User: The target is immunity protein 50 of a polymorphic toxin system, from Bacillales.
Target sequence: MRPSSQALIEQIGTDYIDAKLKGFSYDHASHFVQIRYGDSNNNENDKVIIFRDCFSVSINTWLEGMNGTVPRKPDEMDFFFHEITIEDIEINGVQLYKCSMIIPMMDCHITCVTIENC
Starting binder: HLVRVREPLPPGRNAKAELEQIMQFQGEPDELETLPDGGSRRVYRFRVLPRRYLVIVGIVSPDGEVLDVYSYFDNYVPVQ

Predicted starting complex, target first:
């Protein structure tokens, strides 16, 4: 019933490679994160991944480490995927997934109970 | 003693736009080589794990145009 991290990566496939991160939302009341990604110029084939029952969510576009032109607003930057990794982990008897998104100039890590590829 | 193991990545459809943003916001490359024609080869390294780096390399014309981009992971593996 519970898929392995390898099975989840296979379900996600490789369409994220070079895709633009278009949406990242966290709903504290329901403890889920939703990400949406796809082609920079076309929204019709966007993909969505949902992370449910998140124990840890970290996203940081590291402004203090930028030594060039400082953006005035975060939306002046676009973020593109190079890799998504998912690990099976267990903390105090709880089976979790640890997901990391490899995107230049961004730190993003999610630890959650369930990952759904929509 | 660590050995570098390089893992090439396929070229990306957004690679030029991504490099332009890296040049703009990240700023100075980790390695910069001036080419004979006055252009440059720029290397940007992003530490994604303690022993794993995403490396993005740009070839830029003397006029500032991004001519080519390629990327790879560098992994540093202990030798027994």
């Amino acid at each position: 019933m519970r898929p392995s991290s390898q099975a989840l990566i296979e379900q996600i496939g490789t369409d994220y490679i070079d895709a633009k991160l278009k949406g990242f939302s966290y709903d504290h009341a329901s403890h889920f994160v939703q990400i949406r990604y796809g082609d920079s110029n076309n929204n019709e084939n966007d993909k969505v991944i949902i992370f449910r029952d998140c124990f840890s969510v970290s996203i940081n576009t590291w402004l203090e480490g930028m030594n060039g032109t400082v953006p005035r607003k975060p939306d002046e930057m676009d973020f593109f995927f190079h890799e998504i990794t998912i690990e099976d982990i267990e903390i105090n008897g709880v089976q979790l997934y640890k997901c990391s998104m490899i995107i230049p100039m961004m730190d993003c890590h999610i630890t959650c109970v369930t990952i759904e590829n929509c | 003693h660590l050995v570098r193991v390089r893992e090439p990545l396929p070229p990306g459809r957004n690679a030029k736009a991504e490099l332009e943003q890296i040049m703009q916001f990240q700023g100075e490359p980790d390695e910069l080589e001036t080419l004979p024609d006055g252009g440059s080869r720029r290397v940007y390294r992003f530490r994604v794990l303690p022993r794993r780096y995403l490396v993005i390399v740009g070839i830029v014309s003397p006029d500032g145009e991004v001519l080519d981009v390629y990327s790879y992971f560098d992994n540093y593996v202990p030798v027994q």

Advisor: All structures and changes in binding described here are computed predictions, unconfirmed by measurement.

User: What does Glu18Tyr/Gln26Ser do? In the binder's helix, Glu18 lies against target Phe80, His82 and Pro104 and hydrogen-bonds to His82, while Gln26 pairs its backbone with target Asn67 and Gly68.

Advisor: This variant is expected to be a weaker binder than the start, which remains the running best. It has no reliably modelled pose. Tyrosine may be too bulky beside target His82, but either replacement could be responsible.

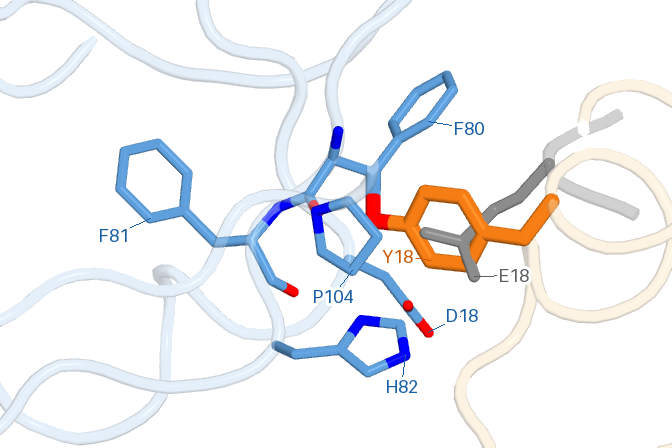
Binder Glu18Tyr near target Phe80, His82 and Pro104, with the old side chain gray, the new one orange and target residues blue. Only one of the repeated predictions is pictured each time, with dashes for its possible hydrogen bonds; a bond that most other predictions lack is treated as absent in the text.

User: What about Gln24Ser/Leu54Ile? Binder Gln24 makes a backbone hydrogen bond with target Thr69, and Leu54, on the binder's fourth strand, touches target His82 and Pro104.

Advisor: Weaker binding is expected, so neither is kept. The new contacts are uncertain. Isoleucine branches closer to the backbone than leucine and might fit this patch less well.

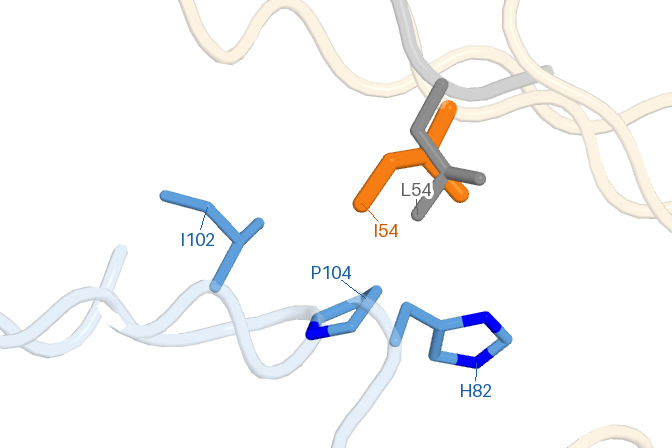
Binder Leu54Ile beside target His82, Ile102 and Pro104.

User: And Gln21Ala/Phe46Ile/Arg52Ser? Binder Gln21 touches target Met77 and Asp78, bonding to the latter's backbone. On the binder's sheet, Phe46 covers target Pro104 and Met105, and Arg52 forms a salt bridge with target Glu83.

Advisor: The variant is expected to be a weaker binder than the running best. Its placement is unclear, but all three side chains shrink, plausibly giving up a hydrogen bond, nonpolar packing and a charge pair together.

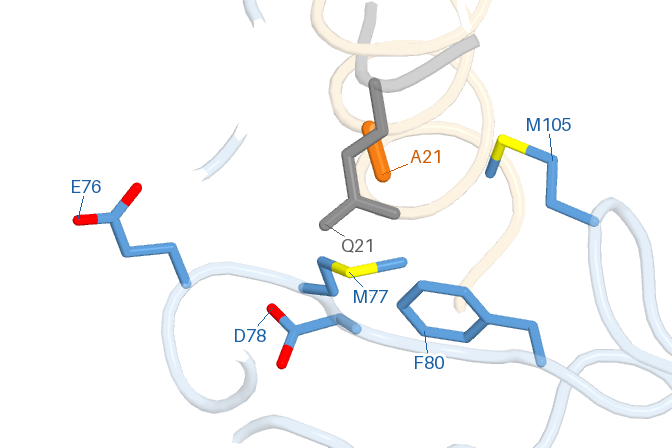
Binder Gln21Ala near target Met77, Asp78 and Phe80.

User: How does Glu18Ala/Phe25Arg fare? Binder Glu18 bonds to target His82. Further along the helix, Phe25 sits among target Met66, Pro71, Glu76 and Met77, with a backbone bond to Gly68.

Advisor: Predicted binding is about the same, and the running best stands. Binder Ala18 touches only target Phe80. Arg25 still lies against target Met66 and Pro71 and adds hydrogen bonds to the backbones of Asn67, Thr69 and Glu76. Its long stem may partly substitute for the ring, with the new bonds offsetting lost packing.

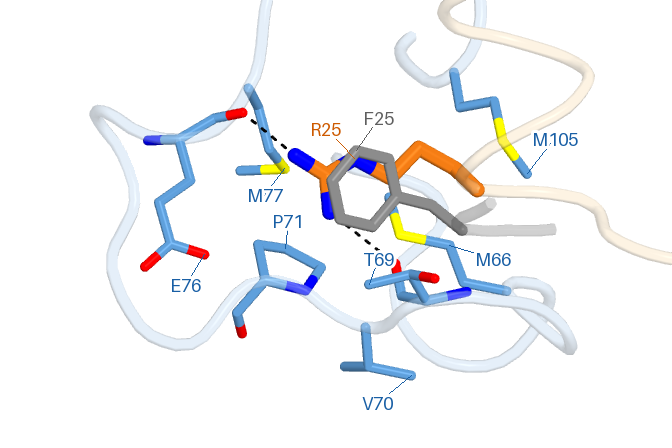
Binder Phe25Arg among target Met66, Thr69, Pro71 and Glu76.

User: What happens with Gln26Asn/Arg52Glu? Binder Gln26 holds the target's Asn67 and Gly68 through its backbone, and Arg52 pairs with target Glu83.

Advisor: A weaker binder is expected. No dependable pose emerges, though putting a negative charge near target Glu83 probably turns attraction into repulsion.

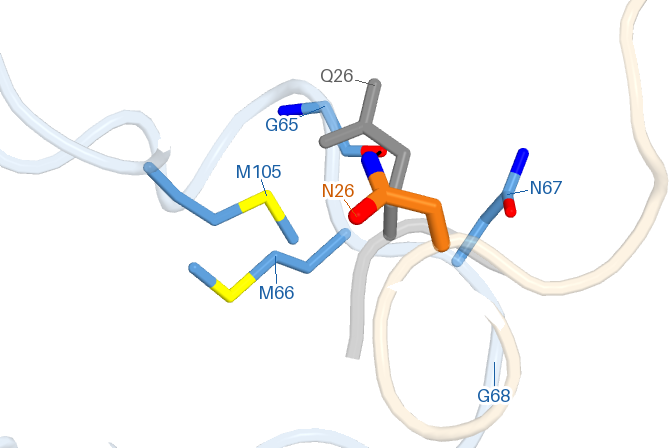
Binder Gln26Asn beside target Met66, Asn67, Gly68 and Met105.

User: And Phe25His/Ser71Thr? Binder Phe25 nestles by target Pro71 and Met77, while Ser71, on the binder's fifth strand, only grazes target His82.

Advisor: This pair is expected to bind more weakly than the running best. Its contacts cannot be assigned with confidence. Histidine, smaller and more polar than phenylalanine and shorter than arginine, may fill the site poorly.

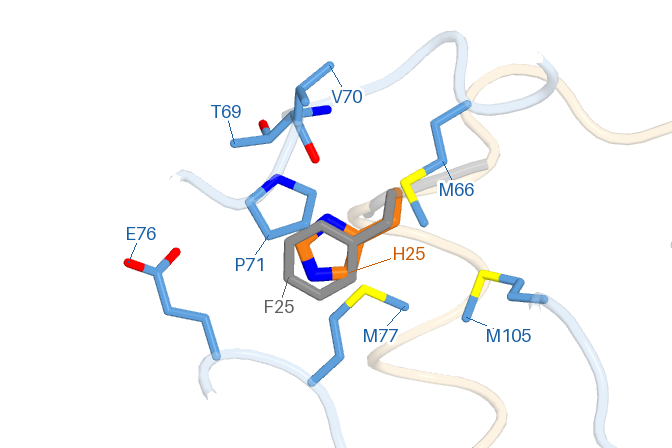
Binder Phe25His among target Met66, Pro71, Glu76 and Met77.

User: What of Glu18Leu/Ile22Val/Phe73Asn? Binder Glu18 bonds to target His82, Ile22 in the helix touches target Met105, and Phe73 on the fifth strand rests on target Glu83 and Ile102.

Advisor: Expected binding is essentially unchanged, so the start remains the running best. Binder Leu18 touches target Pro104, Val22 still reaches target Met105, and Asn73 hydrogen-bonds to target Glu83. That bond and new contacts elsewhere, including binder Val48 against target Trp62, may balance the losses.

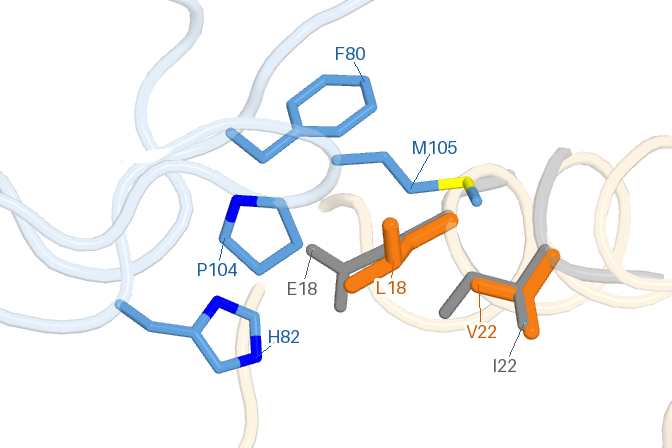
Binder Glu18Leu/Ile22Val near target Phe80, His82, Pro104 and Met105.

User: How about Asn14His/Gln21Asn/Ile56Asn? Asn14, in a binder loop, bonds to target Asp18 and Ser40 and touches Phe80. Binder Gln21 bonds to target Asp78, and Ile56 on the fourth strand meets target Pro104.

Advisor: The expectation is a weaker binder, with no trustworthy pose to explain it. Binder Asn21 may be too short to reach the target backbone, and Asn56 would bring a polar group to a nonpolar patch.

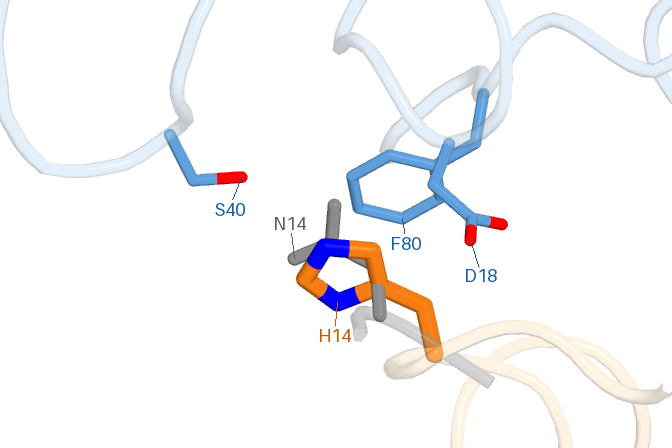
Binder Asn14His near target Asp18, Ser40 and Phe80.

User: What does Ala17Arg/Gln26Val do? Ala17, in the binder's helix, has no steady target contact, and Gln26 makes backbone bonds with target Asn67 and Gly68.

Advisor: This variant is expected to be a far stronger binder and becomes the running best. Binder Arg17 forms a salt bridge with target Asp78 and lies against Phe80. Binder Val26 keeps the backbone bonds and touches target Met105, while binder Arg13 and Asn14 gain bonds to target Asp18. Arginine's positive tip and long stem seem well suited to an acid beside an aromatic ring, although neither replacement is tested alone.

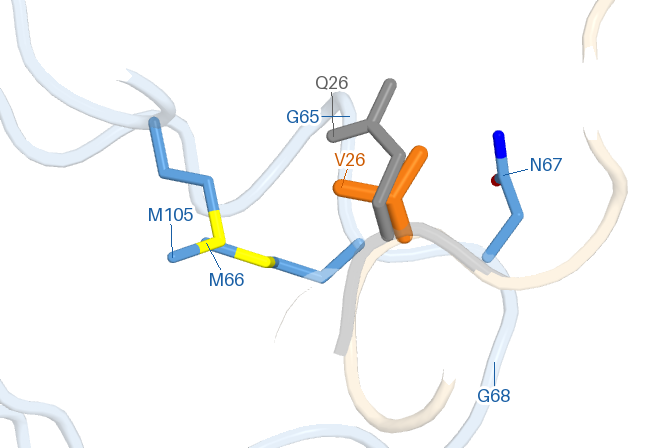
Binder Gln26Val beside target Asn67, Gly68 and Met105.

User: From there, what about Phe25Tyr/Val26Leu/Asp30Leu? Binder Phe25 sits by target Pro71 and Met77, Val26 touches target Met105, and Asp30 on the second strand has no lasting contact.

Advisor: A far weaker binder is expected, and the replacements are dropped. Binder Tyr25 bonds to the backbone of target Glu76, and Leu26 reaches target Trp62, Met66 and Met105, but binder Phe46 and Ile56 both leave target Pro104. The added bulk may push the sheet away, though a cost from Asp30Leu cannot be excluded.

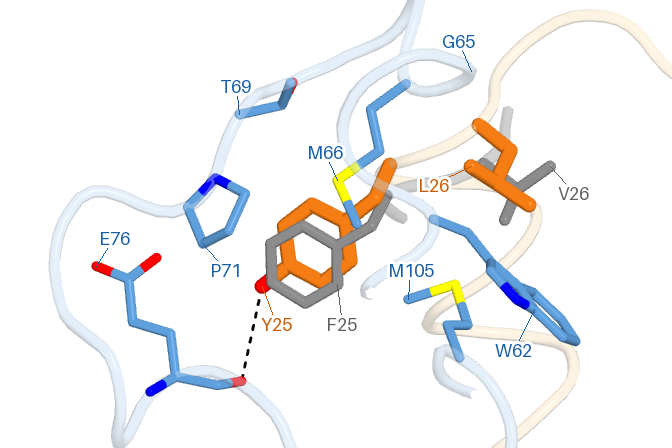
Binder Phe25Tyr/Val26Leu among target Trp62, Met66, Pro71, Glu76 and Met105.

User: And Leu9Glu/Glu18Leu? Leu9, in a binder loop, brushes target His82, while binder Glu18 bonds to that histidine and touches target Phe80 and Pro104.

Advisor: Binding is expected to be much weaker than for the running best. Binder Glu9 finds no steady partner, Leu18 retains only target Pro104, and binder Arg13 and Asn14 lose backbone bonds to target Asp18. Since Glu18Leu is tolerated in an earlier combination, the cost may come from a new acid near an acidic target surface, or from the changed context.

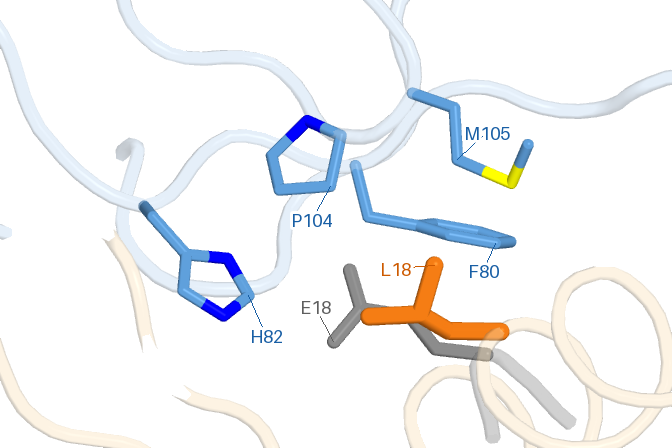
Binder Glu18Leu near target Phe80, His82 and Pro104.

User: What happens with Arg17Val/Glu18Arg? Binder Arg17 engages target Asp78 and Phe80, and Glu18 bonds to target His82.

Advisor: It is expected to be a weaker binder. Binder Val17 scarcely reaches target Phe80, while Arg18 touches target His82 and forms a salt bridge with target Asp18. That bridge apparently cannot repay the loss of the one to target Asp78 and of the sheet's packing against target Pro104.

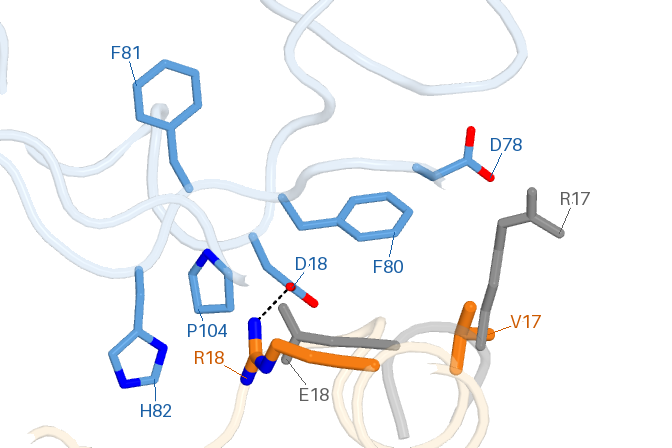
Binder Arg17Val/Glu18Arg near target Asp18, Asp78, Phe80 and His82.

User: How does Phe25Tyr/Ile56Tyr compare? Binder Phe25 contacts target Met66, Pro71, Glu76 and Met77, and Ile56 touches target Pro104.

Advisor: It is predicted to bind about as well as the running best, which stays in place. Binder Tyr25 lies against target Trp62, Pro71 and Met77. Binder Tyr56 keeps target Pro104 and bonds to His82, while binder Asn14 loses several contacts. Gains and losses seem to cancel, suggesting that tyrosine at 25 need not be harmful.

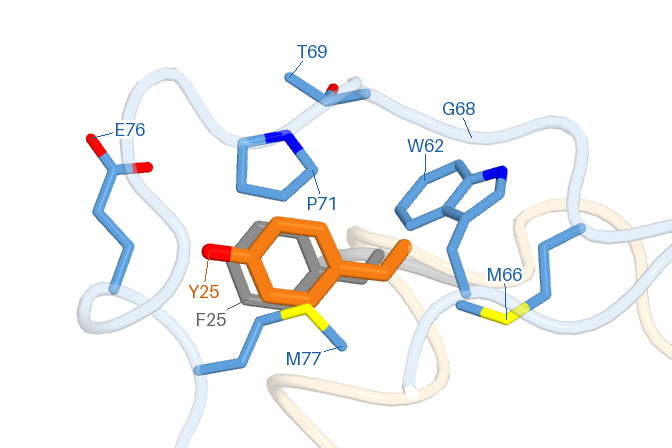
Binder Phe25Tyr among target Trp62, Gly68, Pro71 and Met77.

User: What about Val26Gln/Val48Pro? Binder Val26 touches target Met105 and bonds to Asn67 and Gly68, and Val48, in a binder loop, rests on target Ile102.

Advisor: A stronger binder is expected, making this the running best. The restored Gln26 keeps its backbone bonds and touches target Met66 and Met105, and Pro48 stays on target Ile102. Binder Glu28 now engages target Asn67, and Ile22 reaches target Pro104. Proline may steady its loop. Valine at 26 appears dispensable, which hints that Arg17 drives the earlier gain.

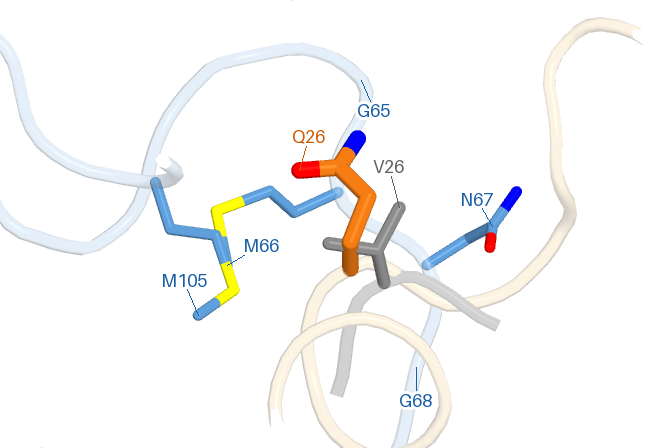
Binder Val26Gln beside target Met66, Asn67, Gly68 and Met105.

User: And Arg13Val/Arg52Asn/Leu54Ser? The backbone of binder Arg13 bonds to target Asp18, Arg52 pairs with target Glu83, and Leu54 covers target His82, Ile102 and Pro104.

Advisor: This one is expected to be a far weaker binder. Binder Val13 preserves the backbone bond, but Asn52 has no steady partner, and Ser54 offers only a hydrogen bond to target His82. Losing both the salt bridge and the nonpolar cover is the likely cause.

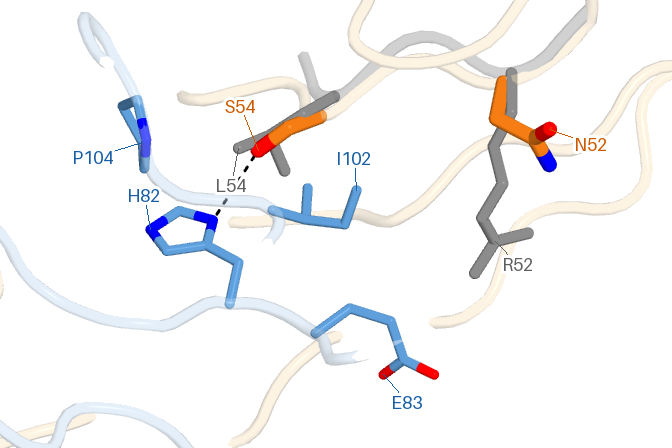
Binder Arg52Asn/Leu54Ser near target His82, Glu83, Ile102 and Pro104.

User: What does Glu18Asp/Phe25Asp/Leu49Pro do? Binder Glu18 bonds to target His82, Phe25 lies against target Pro71 and Met77, and loop residue Leu49 touches target Ile102.

Advisor: Much weaker binding is expected, and the running best holds. The pose is unresolved. Aspartate may be too short at binder position 18, and at 25 it would put a negative charge in a largely nonpolar site near target Glu76. Consecutive prolines could also distort the loop.

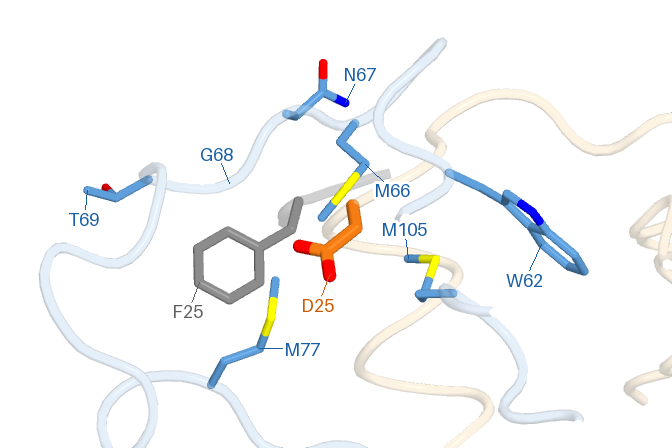
Binder Phe25Asp among target Trp62, Met66, Gly68 and Met77.

User: How about Leu9Lys/Gly12Leu/Gln24Leu? In the binder's loop, Leu9 skims target His82 and Gly12 hardly meets target Asp18. Binder Gln24 makes a backbone bond with target Thr69.

Advisor: The variant is expected to be a stronger binder and becomes the running best. Binder Lys9 hydrogen-bonds to target His82, Leu12 lies against target Asp18 and His82, and Leu24 adds packing to its bond with target Thr69. Binder Asn14 gains bonds to target Asp18 but loses Ser40. The gain probably comes from filling out the interface's edges, with each replacement's share unknown.

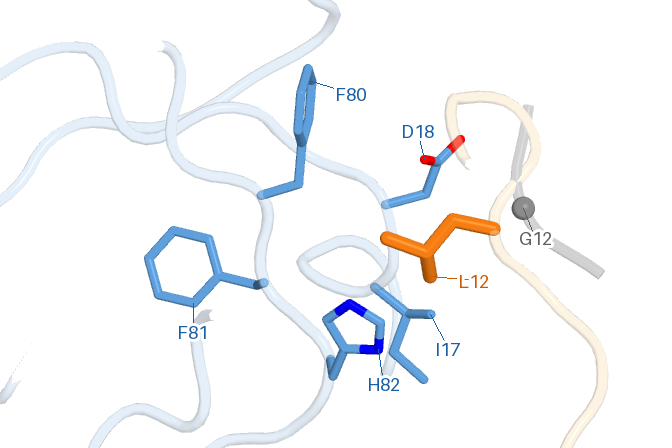
Binder Gly12Leu near target Asp18, Phe80 and His82.

User: Which design is best overall, and what does this target want?

Advisor: The best carries Leu9Lys/Gly12Leu/Ala17Arg/Gln24Leu/Val48Pro. It is expected to be a far stronger binder than the start, and its interface is modelled with confidence.
Its sequence: HLVRVREPKPPLRNAKRELEQIMLFQGEPDELETLPDGGSRRVYRFRPLPRRYLVIVGIVSPDGEVLDVYSYFDNYVPVQ

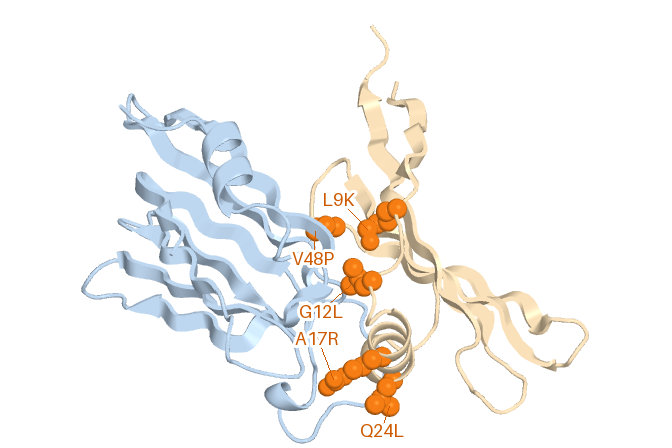
The whole final complex, with the target pale blue, the binder pale orange and side chains that differ from the start as orange spheres.

Because replacements come in groups, the preferences of single positions are inferences. The predictions favor long, positive side chains facing the target's acids: binder Arg17 at target Asp78, Arg52 at target Glu83, and Arg13 at target Asp18. They also favor nonpolar cover over target Ile102, Pro104 and Met105, supplied by binder Ile22, Phe46, Pro48, Leu49, Leu54 and Ile56.

Binder positions 24 to 26 hold the target's Asn67 to Thr69 loop through backbone bonds. Leucine suits 24 and glutamine 26, while 25 appears to need a large side chain: phenylalanine, or in some combinations tyrosine or arginine. Binder Gln21 reaches the backbone of target Asp78, and binder Lys9, Leu12 and Glu18 surround target His82, though Glu18 is sometimes replaceable.

The predictions disfavor combinations that remove binder Arg17 or Arg52, shorten Gln21, replace Leu54, enlarge 25 and 26 together, or place an acid at 9, 25 or 52.